# Mutating a minibinder against a fumarylacetoacetase-like protein

The target was a fumarylacetoacetase-like C-terminal domain-containing protein from a Marinimicrobia bacterium.

Target sequence: MEDAYRIQQLITKHKIRKGQKIIGWKLGYTSLAMREQMNVAEPNYGPLLNGMILFSGSSVSKELVQPKVEPEIAVKFGKSLSGSVTFDEIVDAVESAYGALEIVDSVYDSYNFKIQDNTADGSSAAQFVLGPTIEKYSLEKTEVVFLKNGNIVDTCKGSAASGHPLNGIFWLIKSLGEHGSRIEAGQIVITGGLTSAVDIRKGDHIRAILEGSKEVEVYGYE

Starting binder: MDDEAIERMLERMLKSLKKQREKPEDPRARRAFEKIIRELEELRETLRPEFRRRRGFRRRRRRRR

Computed backbone of the complex, before any changes:
Amino acid sequence: MEDAYRIQQLITKHKIRKGQKIIGWKLGYTSLAMREQMNVAEPNYGPLLNGMILFSGSSVSKELVQPKVEPEIAVKFGKSLSGSVTFDEIVDAVESAYGALEIVDSVYDSYNFKIQDNTADGSSAAQFVLGPTIEKYSLEKTEVVFLKNGNIVDTCKGSAASGHPLNGIFWLIKSLGEHGSRIEAGQIVITGGLTSAVDIRKGDHIRAILEGSKEVEVYGYE
Amino acid sequence: MDDEAIERMLERMLKSLKKQREKPEDPRARRAFEKIIRELEELRETLRPEFRRRRGFRRRRRRRR
């Protein structure tokens, strides 16, 4: 795993030299069931770069190979975090929470990889859609309806991410610290997939509706 | 030690990507693989001089002992 994160850092440094900037992090494997299925002991993370951000109503890049979309809760931090923190300190450090969609894209055929390969590939992070602000004090209770082409494909609550979306932040702070990084003020964390991801192709329309009325959406590549 | 492991993992990633590049008939998908391959090859070329310098530096230190 340490070699995989070193490769992730080298790829990220290469992209930074080409003009990109880290704007946050994404968590992968936040579901215990998925970790057991994939024989994985812990989550992983990948960097979010400024070239990855989309806003609701955008199309995914046509440069993606096999993109999939999943609904997530994003949080923006108003304070930097490192070291030992309490849950309340994490909550207080969150400036705002958002409905979000993550667009993942694996370089490995049919997402057939080991956790080390996925980690080196930045946890499949490709793009993400930042949507409406949502209530930050009850994130585990946030209701989510996930739709593809007008059809409900799943419903869930924010508790699907680690029991509470902020629970993964403890692991993330520790893991970043071991790799010489931290959560910086102003950064966004997308806190883990709330459902199984769905394919997105030309002509597709993917939506999540949060809190009964707040919506984030993305279209297939043009 | 880590230098060799990194080179092996990059080679494994590139081998997988090059194999997958040959599968799609869709030009868009083929171009997407080619872009990723190019970026990883650029990274590898950036690292090779650094890895060679580190190996040469270690050899000079050992000879002085």
């Amino acid at each position: 795993m340490e070699d995989a994160y070193r490769i992730q850092q080298l790829i990220t440094k290469h992209k930074i030299r080409k003009g990109q900037k880290i704007i946050g992090w994404k968590l992968g494997y936040t579901s215990l069931a998925m970790r057991e299925q994939m024989n994985v002991a812990e989550p992983n993370y990948g960097p979010l770069l400024n070239g990855m951000i989309l806003f609701s109503g955008s199309s995914v890049s046509k440069e993606l190979v096999q993109p999939k979309v999943e609904p997530e809760i994003a949080v923006k931090f108003g304070k930097s975090l490192s070291g030992s923190v309490t849950f309340d300190e994490i909550v207080d450090a969150v400036e705002s929470a958002y409905g979000a969609l993550e667009i993942v894209d694996s370089v490995y055929d049919s997402y057939n990889f080991k956790i080390q390969d996925n980690t080196a590939d930045g946890s499949s992070a490709a793009q993400f859609v930042l949507g409406p602000t949502i209530e930050k004090y009850s994130l585990e209770k946030t209701e989510v309806v996930f739709l593809k082409n007008g059809n409900i494909v799943d419903t869930c609550k924010g508790s699907a991410a680690s029991g509470h979306p902020l629970n993964g932040i403890f692991w993330l702070i520790k893991s970043l610290g071991e790799h010489g990084s931290r959560i910086e003020a102003g950064q966004i964390v997308i806190t883990g997939g709330l459902t199984s991801a769905v394919d997105i192709r030309k002509g597709d329309h993917i939506r999540a509706i949060l809190e009964g009325s707040k919506e984030v959406e993305v279209y297939g590549y043009e | 030690m880590d230098d060799e492991a990194i080179e092996r993992m990059l080679e494994r990633m590139l081998k997988s990507l090059k194999k997958q590049r040959e599968k799609p008939e869709d030009p868009r998908a083929r171009r997407a693989f080619e872009k990723i391959i190019r970026e990883l090859e650029e990274l590898r070329e950036t690292l090779r001089p650094e890895f060679r310098r580190r190996r040469g530096f270690r050899r000079r230190r050992r000879r002085r002992r």

All structures and mutation effects below came from comparing computer predictions, and none was measured.

## Trial 1: Asp2Glu, Leu10Phe and Leu47Ile

In the binder, Asp2 lay near the target's like-charged Asp3, Leu10 grazed target Ile7, and Leu47 packed on target Leu10. When the three mutations were introduced, predicted binding weakened, and the starting design remained the current lead. The variant had no reliable pose, so its contacts could not explain the loss.

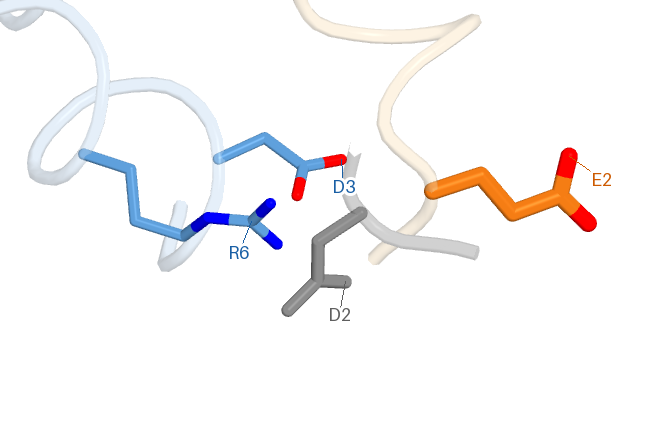
Asp2Glu near target Asp3 and Arg6, with the old side chain gray, the new one orange and target residues blue. The close-ups each come from a single predicted structure, whose polar contacts are dashed; the text follows the consensus of the predictions, so the two can differ.

## Trial 2: Met1Tyr, Leu17Ala and Ala29Lys

Binder Met1 and Ala29 had no steady contacts, while Leu17 packed on target Val107. The mutant was expected to bind far more avidly and became the current lead.

Tyr1 packed on target Arg6 and Lys29 on target Val65. Ala17 only brushed Val107, and binder Leu40 left target Ile11. Two new contacts at opposite ends of the site may have outweighed these losses, though no mutation was tested alone.

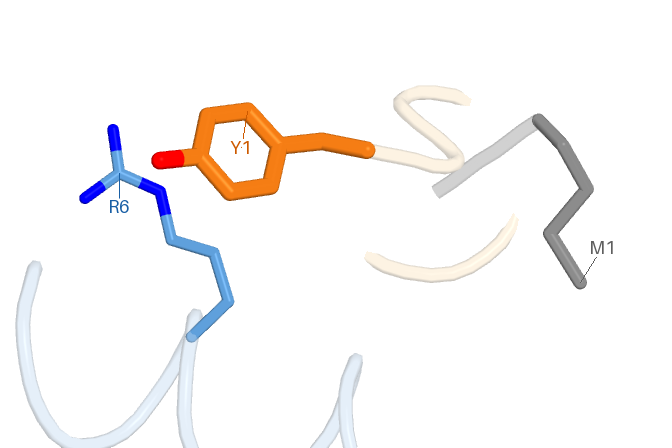
Met1Tyr beside target Arg6.

## Trial 3: Ala17Met and Arg28Trp

Binder Ala17 scarcely reached target Val107. Arg28, in the binder's second helix, hydrogen-bonded to the backbone of target Lys62 and Leu64 and packed on Lys62 and Tyr221. With both mutations, predicted binding dropped, and the pair was discarded.

Met17 packed on target Val65 and Val107, and binder Lys29 gained a backbone hydrogen bond to Val65, but Trp28 kept only the Tyr221 contact. The extra packing probably could not replace arginine's bonds to the target loop.

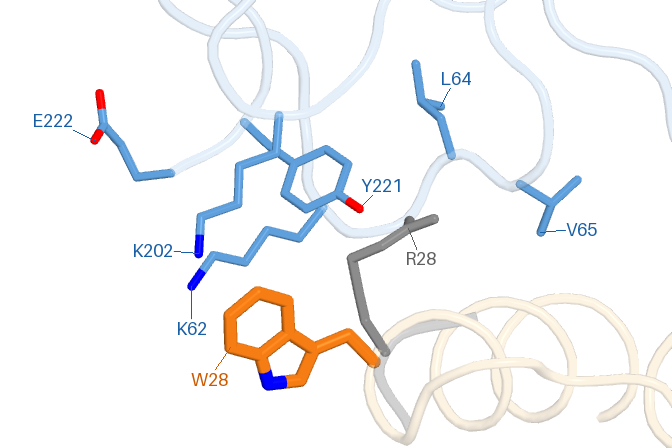
Arg28Trp with target Lys62, Leu64, Val65 and Tyr221.

## Trial 4: Asp2Glu and Lys23His

Binder Asp2 made a backbone hydrogen bond to target Asp3, and Lys23, in the loop between the binder's helices, formed a salt bridge with target Asp109. The mutations loosened the modelled hold on the target and were not kept.

Glu2 packed on Asp3, still like-charged and now without the hydrogen bond. His23, shorter and mostly neutral, found no steady partner. Binder Tyr1 and Met13 also lost packing on target Arg6 and Ala120, respectively, so several losses may have added up.

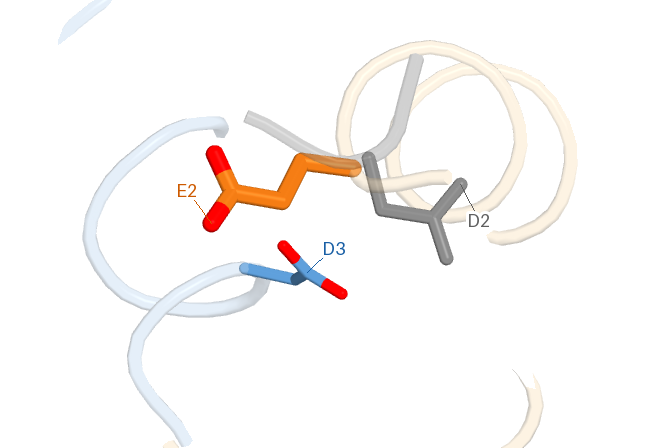
Asp2Glu beside target Asp3.

## Trial 5: Arg28Ile and Ala32Tyr

Binder Arg28 gripped the target backbone at Lys62 and Leu64, and Ala32 rested on target Glu63. The predicted consequence was greatly weakened binding, and the current lead stood.

No dependable pose emerged. Isoleucine has no side-chain hydrogen-bond donors and tyrosine needs much more room than alanine, but either explanation remained conjecture.

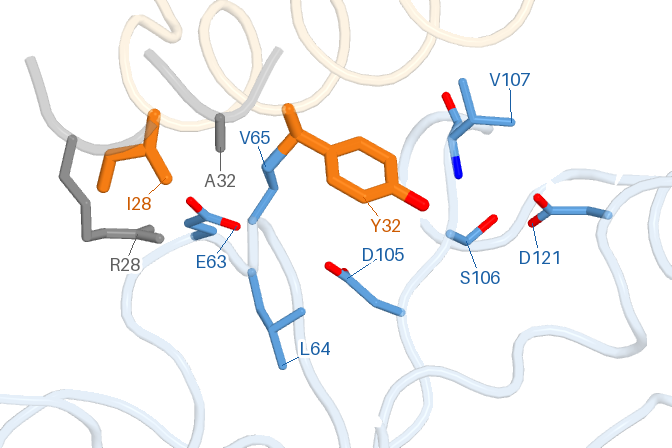
Ala32Tyr and Arg28Ile with target Glu63, Leu64, Val65 and Val107.

## Trial 6: Ile6Ser and Leu43Val

Binder Ile6 packed on target Arg6 and Ile7, and Leu43 on target Leu10, Ile11 and His14. Introducing the two smaller residues improved predicted binding, and this variant became the current lead.

Ser6 hydrogen-bonded to target Asp3 while still touching Ile7, and Val43 kept all three partners. Binder Asp3 gained a salt bridge with target Arg6, and binder Glu42 a hydrogen bond to His14. Smaller side chains may have let the polar groups settle closer to the target helix.

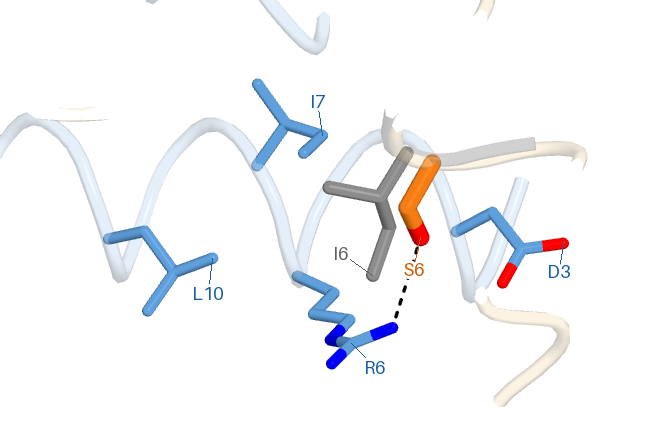
Ile6Ser with target Asp3, Arg6, Ile7 and Leu10.

## Trial 7: Ala5Glu and Lys35Arg

Binder Ala5 lightly touched target Asp3, while Lys35 packed on target Glu63 and formed a salt bridge with it. The mutant was predicted to bind more avidly and took over as the current lead.

Glu5 packed on Asp3, and Arg35 retained both interactions with Glu63. Arginine can engage both oxygens of a carboxylate, which may have helped, but the contacts did not clearly explain the gain.

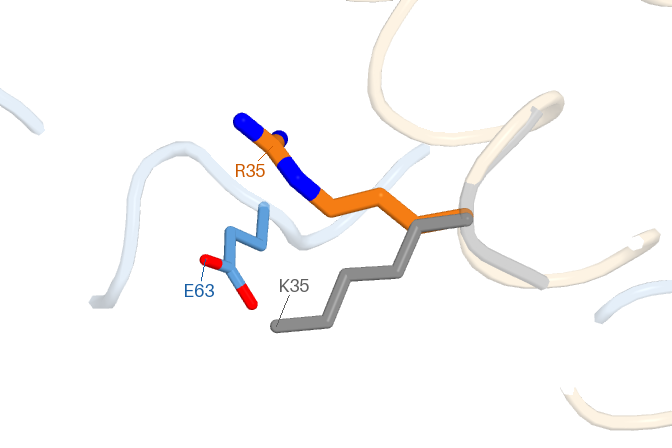
Lys35Arg beside target Glu63.

## Trial 8: Lys29Met and Ala32Trp

Binder Lys29 packed on target Val65, and Ala32 on Glu63. Given these mutations, computed binding fell sharply, and neither was retained.

Met29 still touched Val65, while Trp32 packed on both target residues and hydrogen-bonded to the Glu63 backbone. However, binder Arg28 lost its bond to target Lys62, Arg35 its packing on Glu63, and Met13 its contact with target Val107. The large ring may have displaced its neighbors.

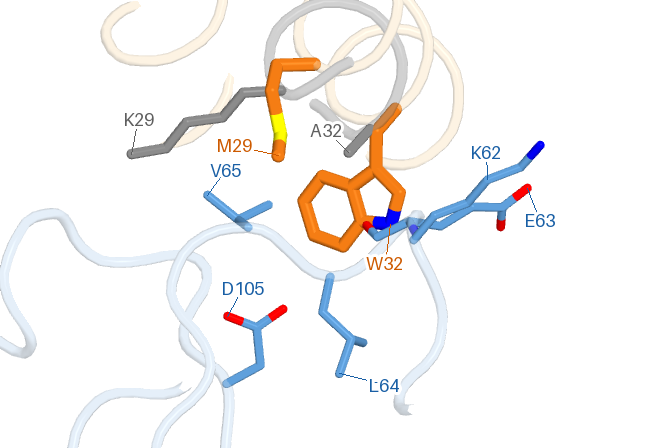
Ala32Trp and Lys29Met with target Lys62, Glu63, Leu64 and Val65.

## Trial 9: Arg28Val, Ala32Phe and Thr46Asp

Binder Arg28 and Ala32 lay against the target's Lys62–Leu64 stretch, while Thr46 skimmed target Leu10 and Arg17. The mutations left the predicted hold looser, so the current lead stayed.

Asp46 formed a salt bridge with Arg17, and Phe32 packed on target Glu63 and Val65. Val28 touched Lys62 and Glu63 without hydrogen bonding, and binder Arg35 and Ile36 lost packing. Missing backbone bonds and crowding were both plausible causes.

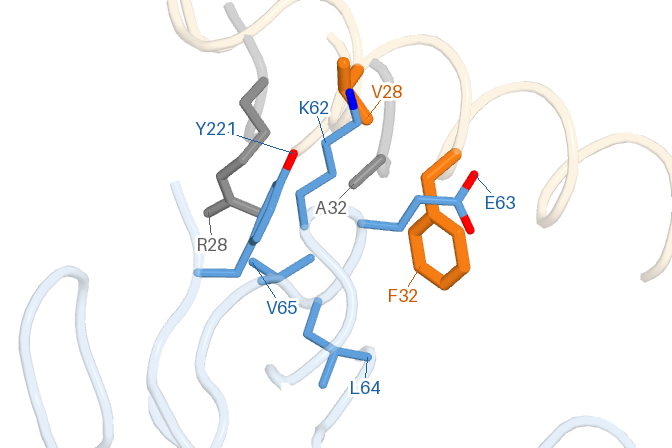
Arg28Val and Ala32Phe with target Lys62, Glu63, Leu64, Val65 and Tyr221.

## Trial 10: Leu10Ile and Thr46Asp

Binder Leu10 grazed target Ile7, and Thr46 was only marginally in contact with target Leu10 and Arg17. The computed consequence was essentially preserved binding, and the mutations were not adopted.

Ile10 packed on Ile7 and Asp46 again paired with Arg17, while binder Ile36 left target Val65. The gains and the loss may have cancelled, or the salt bridge may have barely repaid the cost of shedding water.

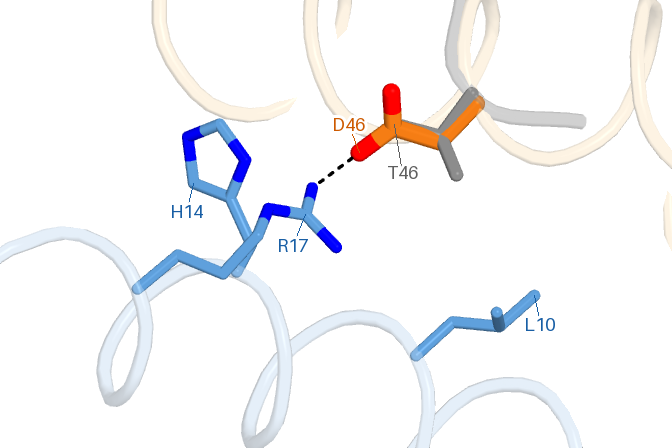
Thr46Asp with target Leu10, His14 and Arg17.

## Trial 11: Met13Leu, Glu39Met and Thr46Asp

Binder Met13 packed on target Ile11, Val107, Tyr108, Ala120 and Asp121. Glu39 touched target His14, and Thr46 remained peripheral. When all three were mutated, predicted binding was about unchanged, as was the current lead.

Leu13 lost Ile11 and Val107 but gained a backbone hydrogen bond to Tyr108. Met39 added Ile11, binder Ala17 packed on Val107, and Asp46 bridged to target Arg17. Other residues seemed to cover what the shorter leucine vacated.

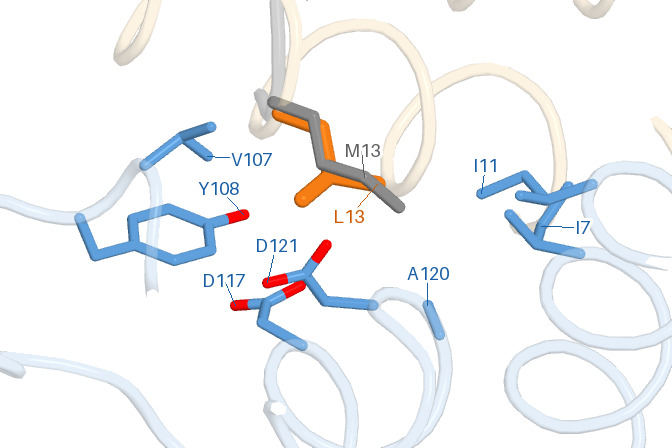
Met13Leu with target Ile11, Val107, Tyr108, Ala120 and Asp121.

## Trial 12: Asp2Asn and Ala32Phe

Binder Asp2 made its backbone hydrogen bond to target Asp3, and Ala32 sat on target Glu63. This variant was expected to bind less avidly than the current lead and was set aside.

Asn2 kept the bond, and Phe32 added target Val65. Binder Arg28 traded both backbone bonds for a salt bridge with target Glu222, and Arg35 again lost its packing on Glu63. This pointed to bulk at position 32 as the likelier cause.

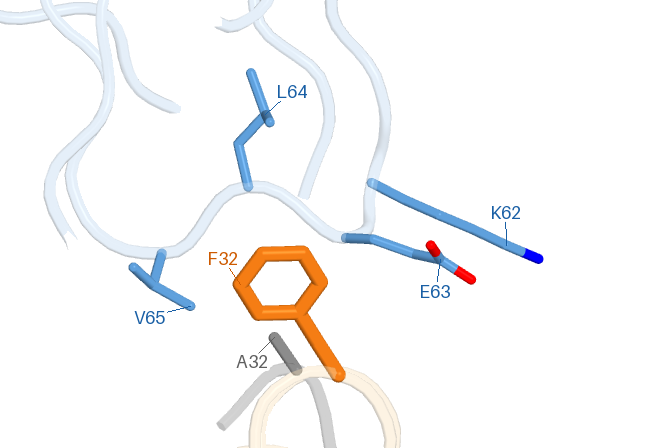
Ala32Phe with target Lys62, Glu63, Leu64 and Val65.

## Trial 13: Gln20Lys and Glu42Arg

Binder Gln20 hydrogen-bonded to the backbone of target Val107 and packed on Asp109. Glu42 hydrogen-bonded to target His14 and formed a salt bridge with Lys18. With the two mutations, modelled binding dropped steeply, and both were rejected.

Lys20 gave up the backbone bond and paired with Asp109, which binder Lys23 lost. Arg42 merely packed on His14, and binder Met13 left target Ile11 and Val107. One new charge apparently took over an existing salt bridge while the other removed one.

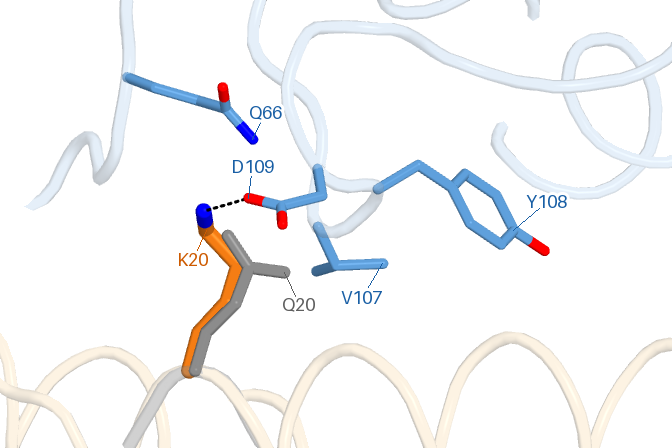
Gln20Lys with target Gln66, Val107, Tyr108 and Asp109.

## Trial 14: Arg35Met and Glu50Asn

Binder Arg35 and Glu50 formed salt bridges with target Glu63 and Arg6, respectively. The mutations left the predicted hold about as it was and were not carried forward.

Both bridges disappeared: Met35 only packed on Glu63, and Asn50 had no steady contact. Neither charge pair appeared essential, and packing may have been the more useful role of position 35.

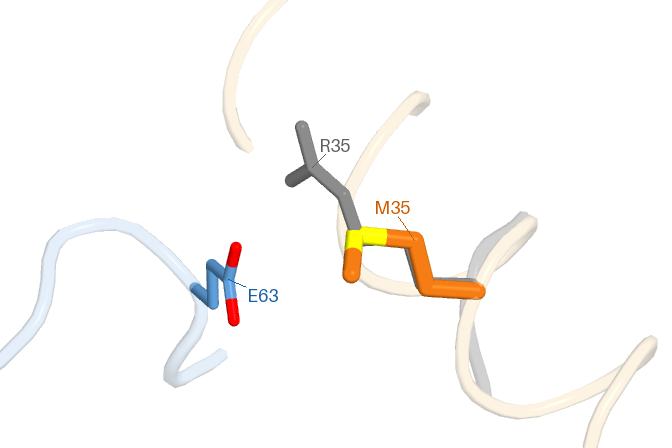
Arg35Met beside target Glu63.

## Trial 15: Ser6Tyr and Lys29Leu

Binder Ser6 hydrogen-bonded to target Asp3 and Arg6 and packed on Arg6 and Ile7, while Lys29 lay on target Val65. The predicted consequence was much weaker binding, and the current lead was retained.

Tyr6 and Leu29 preserved those contacts, but binder Tyr1, Asp2 and Asp3 lost interactions with target Glu2, Asp3 and Arg6, respectively. The ring may have pushed the binder's N-terminus away. Losing Lys29 could also have mattered, since trial 8 replaced it and fared similarly.

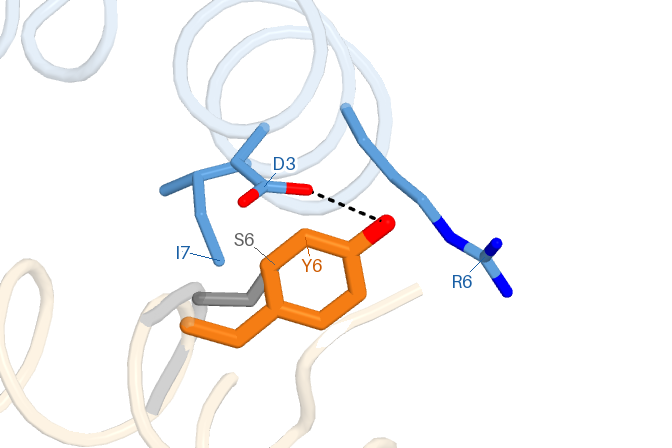
Ser6Tyr with target Asp3, Arg6 and Ile7.

## The final design and what the target favors

The best design came from trial 7 and carried Met1Tyr, Ala5Glu, Ile6Ser, Leu17Ala, Ala29Lys, Lys35Arg and Leu43Val. It was predicted to bind far better than the start, with a confidently modelled interface.

Final binder: YDDEESERMLERMLKSAKKQREKPEDPRKRRAFERIIRELEEVRETLRPEFRRRRGFRRRRRRRR

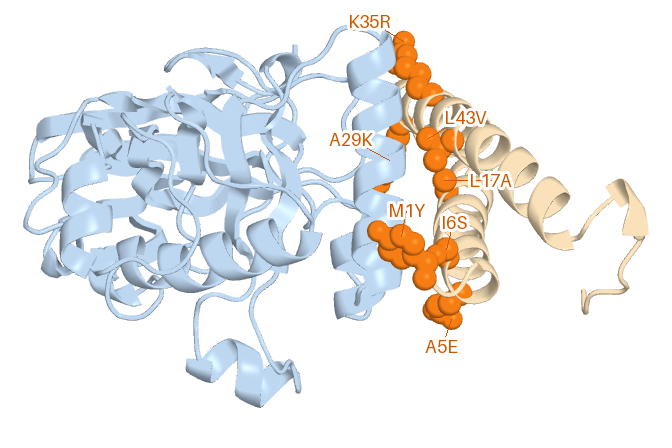
The final complex, with the target pale blue, the binder pale orange and side chains that differ from the start as orange spheres.

Because mutations always came in groups, preferences at single positions remained inferences. Along the target's N-terminal helix, the predictions favored binder Tyr1 and Asp3 against target Arg6, a small polar residue at position 6, aliphatic residues at 43 and 47 against target Leu10, and Glu42 facing target His14 and Lys18. Around target Val107 to Asp109, they favored methionine or leucine at binder position 13, Gln20 for its backbone bond and Lys23 for its salt bridge. At the target's Lys62–Val65 loop, they favored binder Arg28 bonding to the backbone, Lys29 on Val65, a small residue at 32 and a long side chain at 35.

Replacing binder Arg28, placing an aromatic ring at position 6 or 32, and putting positive charges at 20 and 42 together all accompanied weaker predicted binding. Variants that added a salt bridge at 46 showed no gain. Overall, the predictions favored keeping the hydrogen bonds to the target's loop backbones and leaving room for the side chains that made them.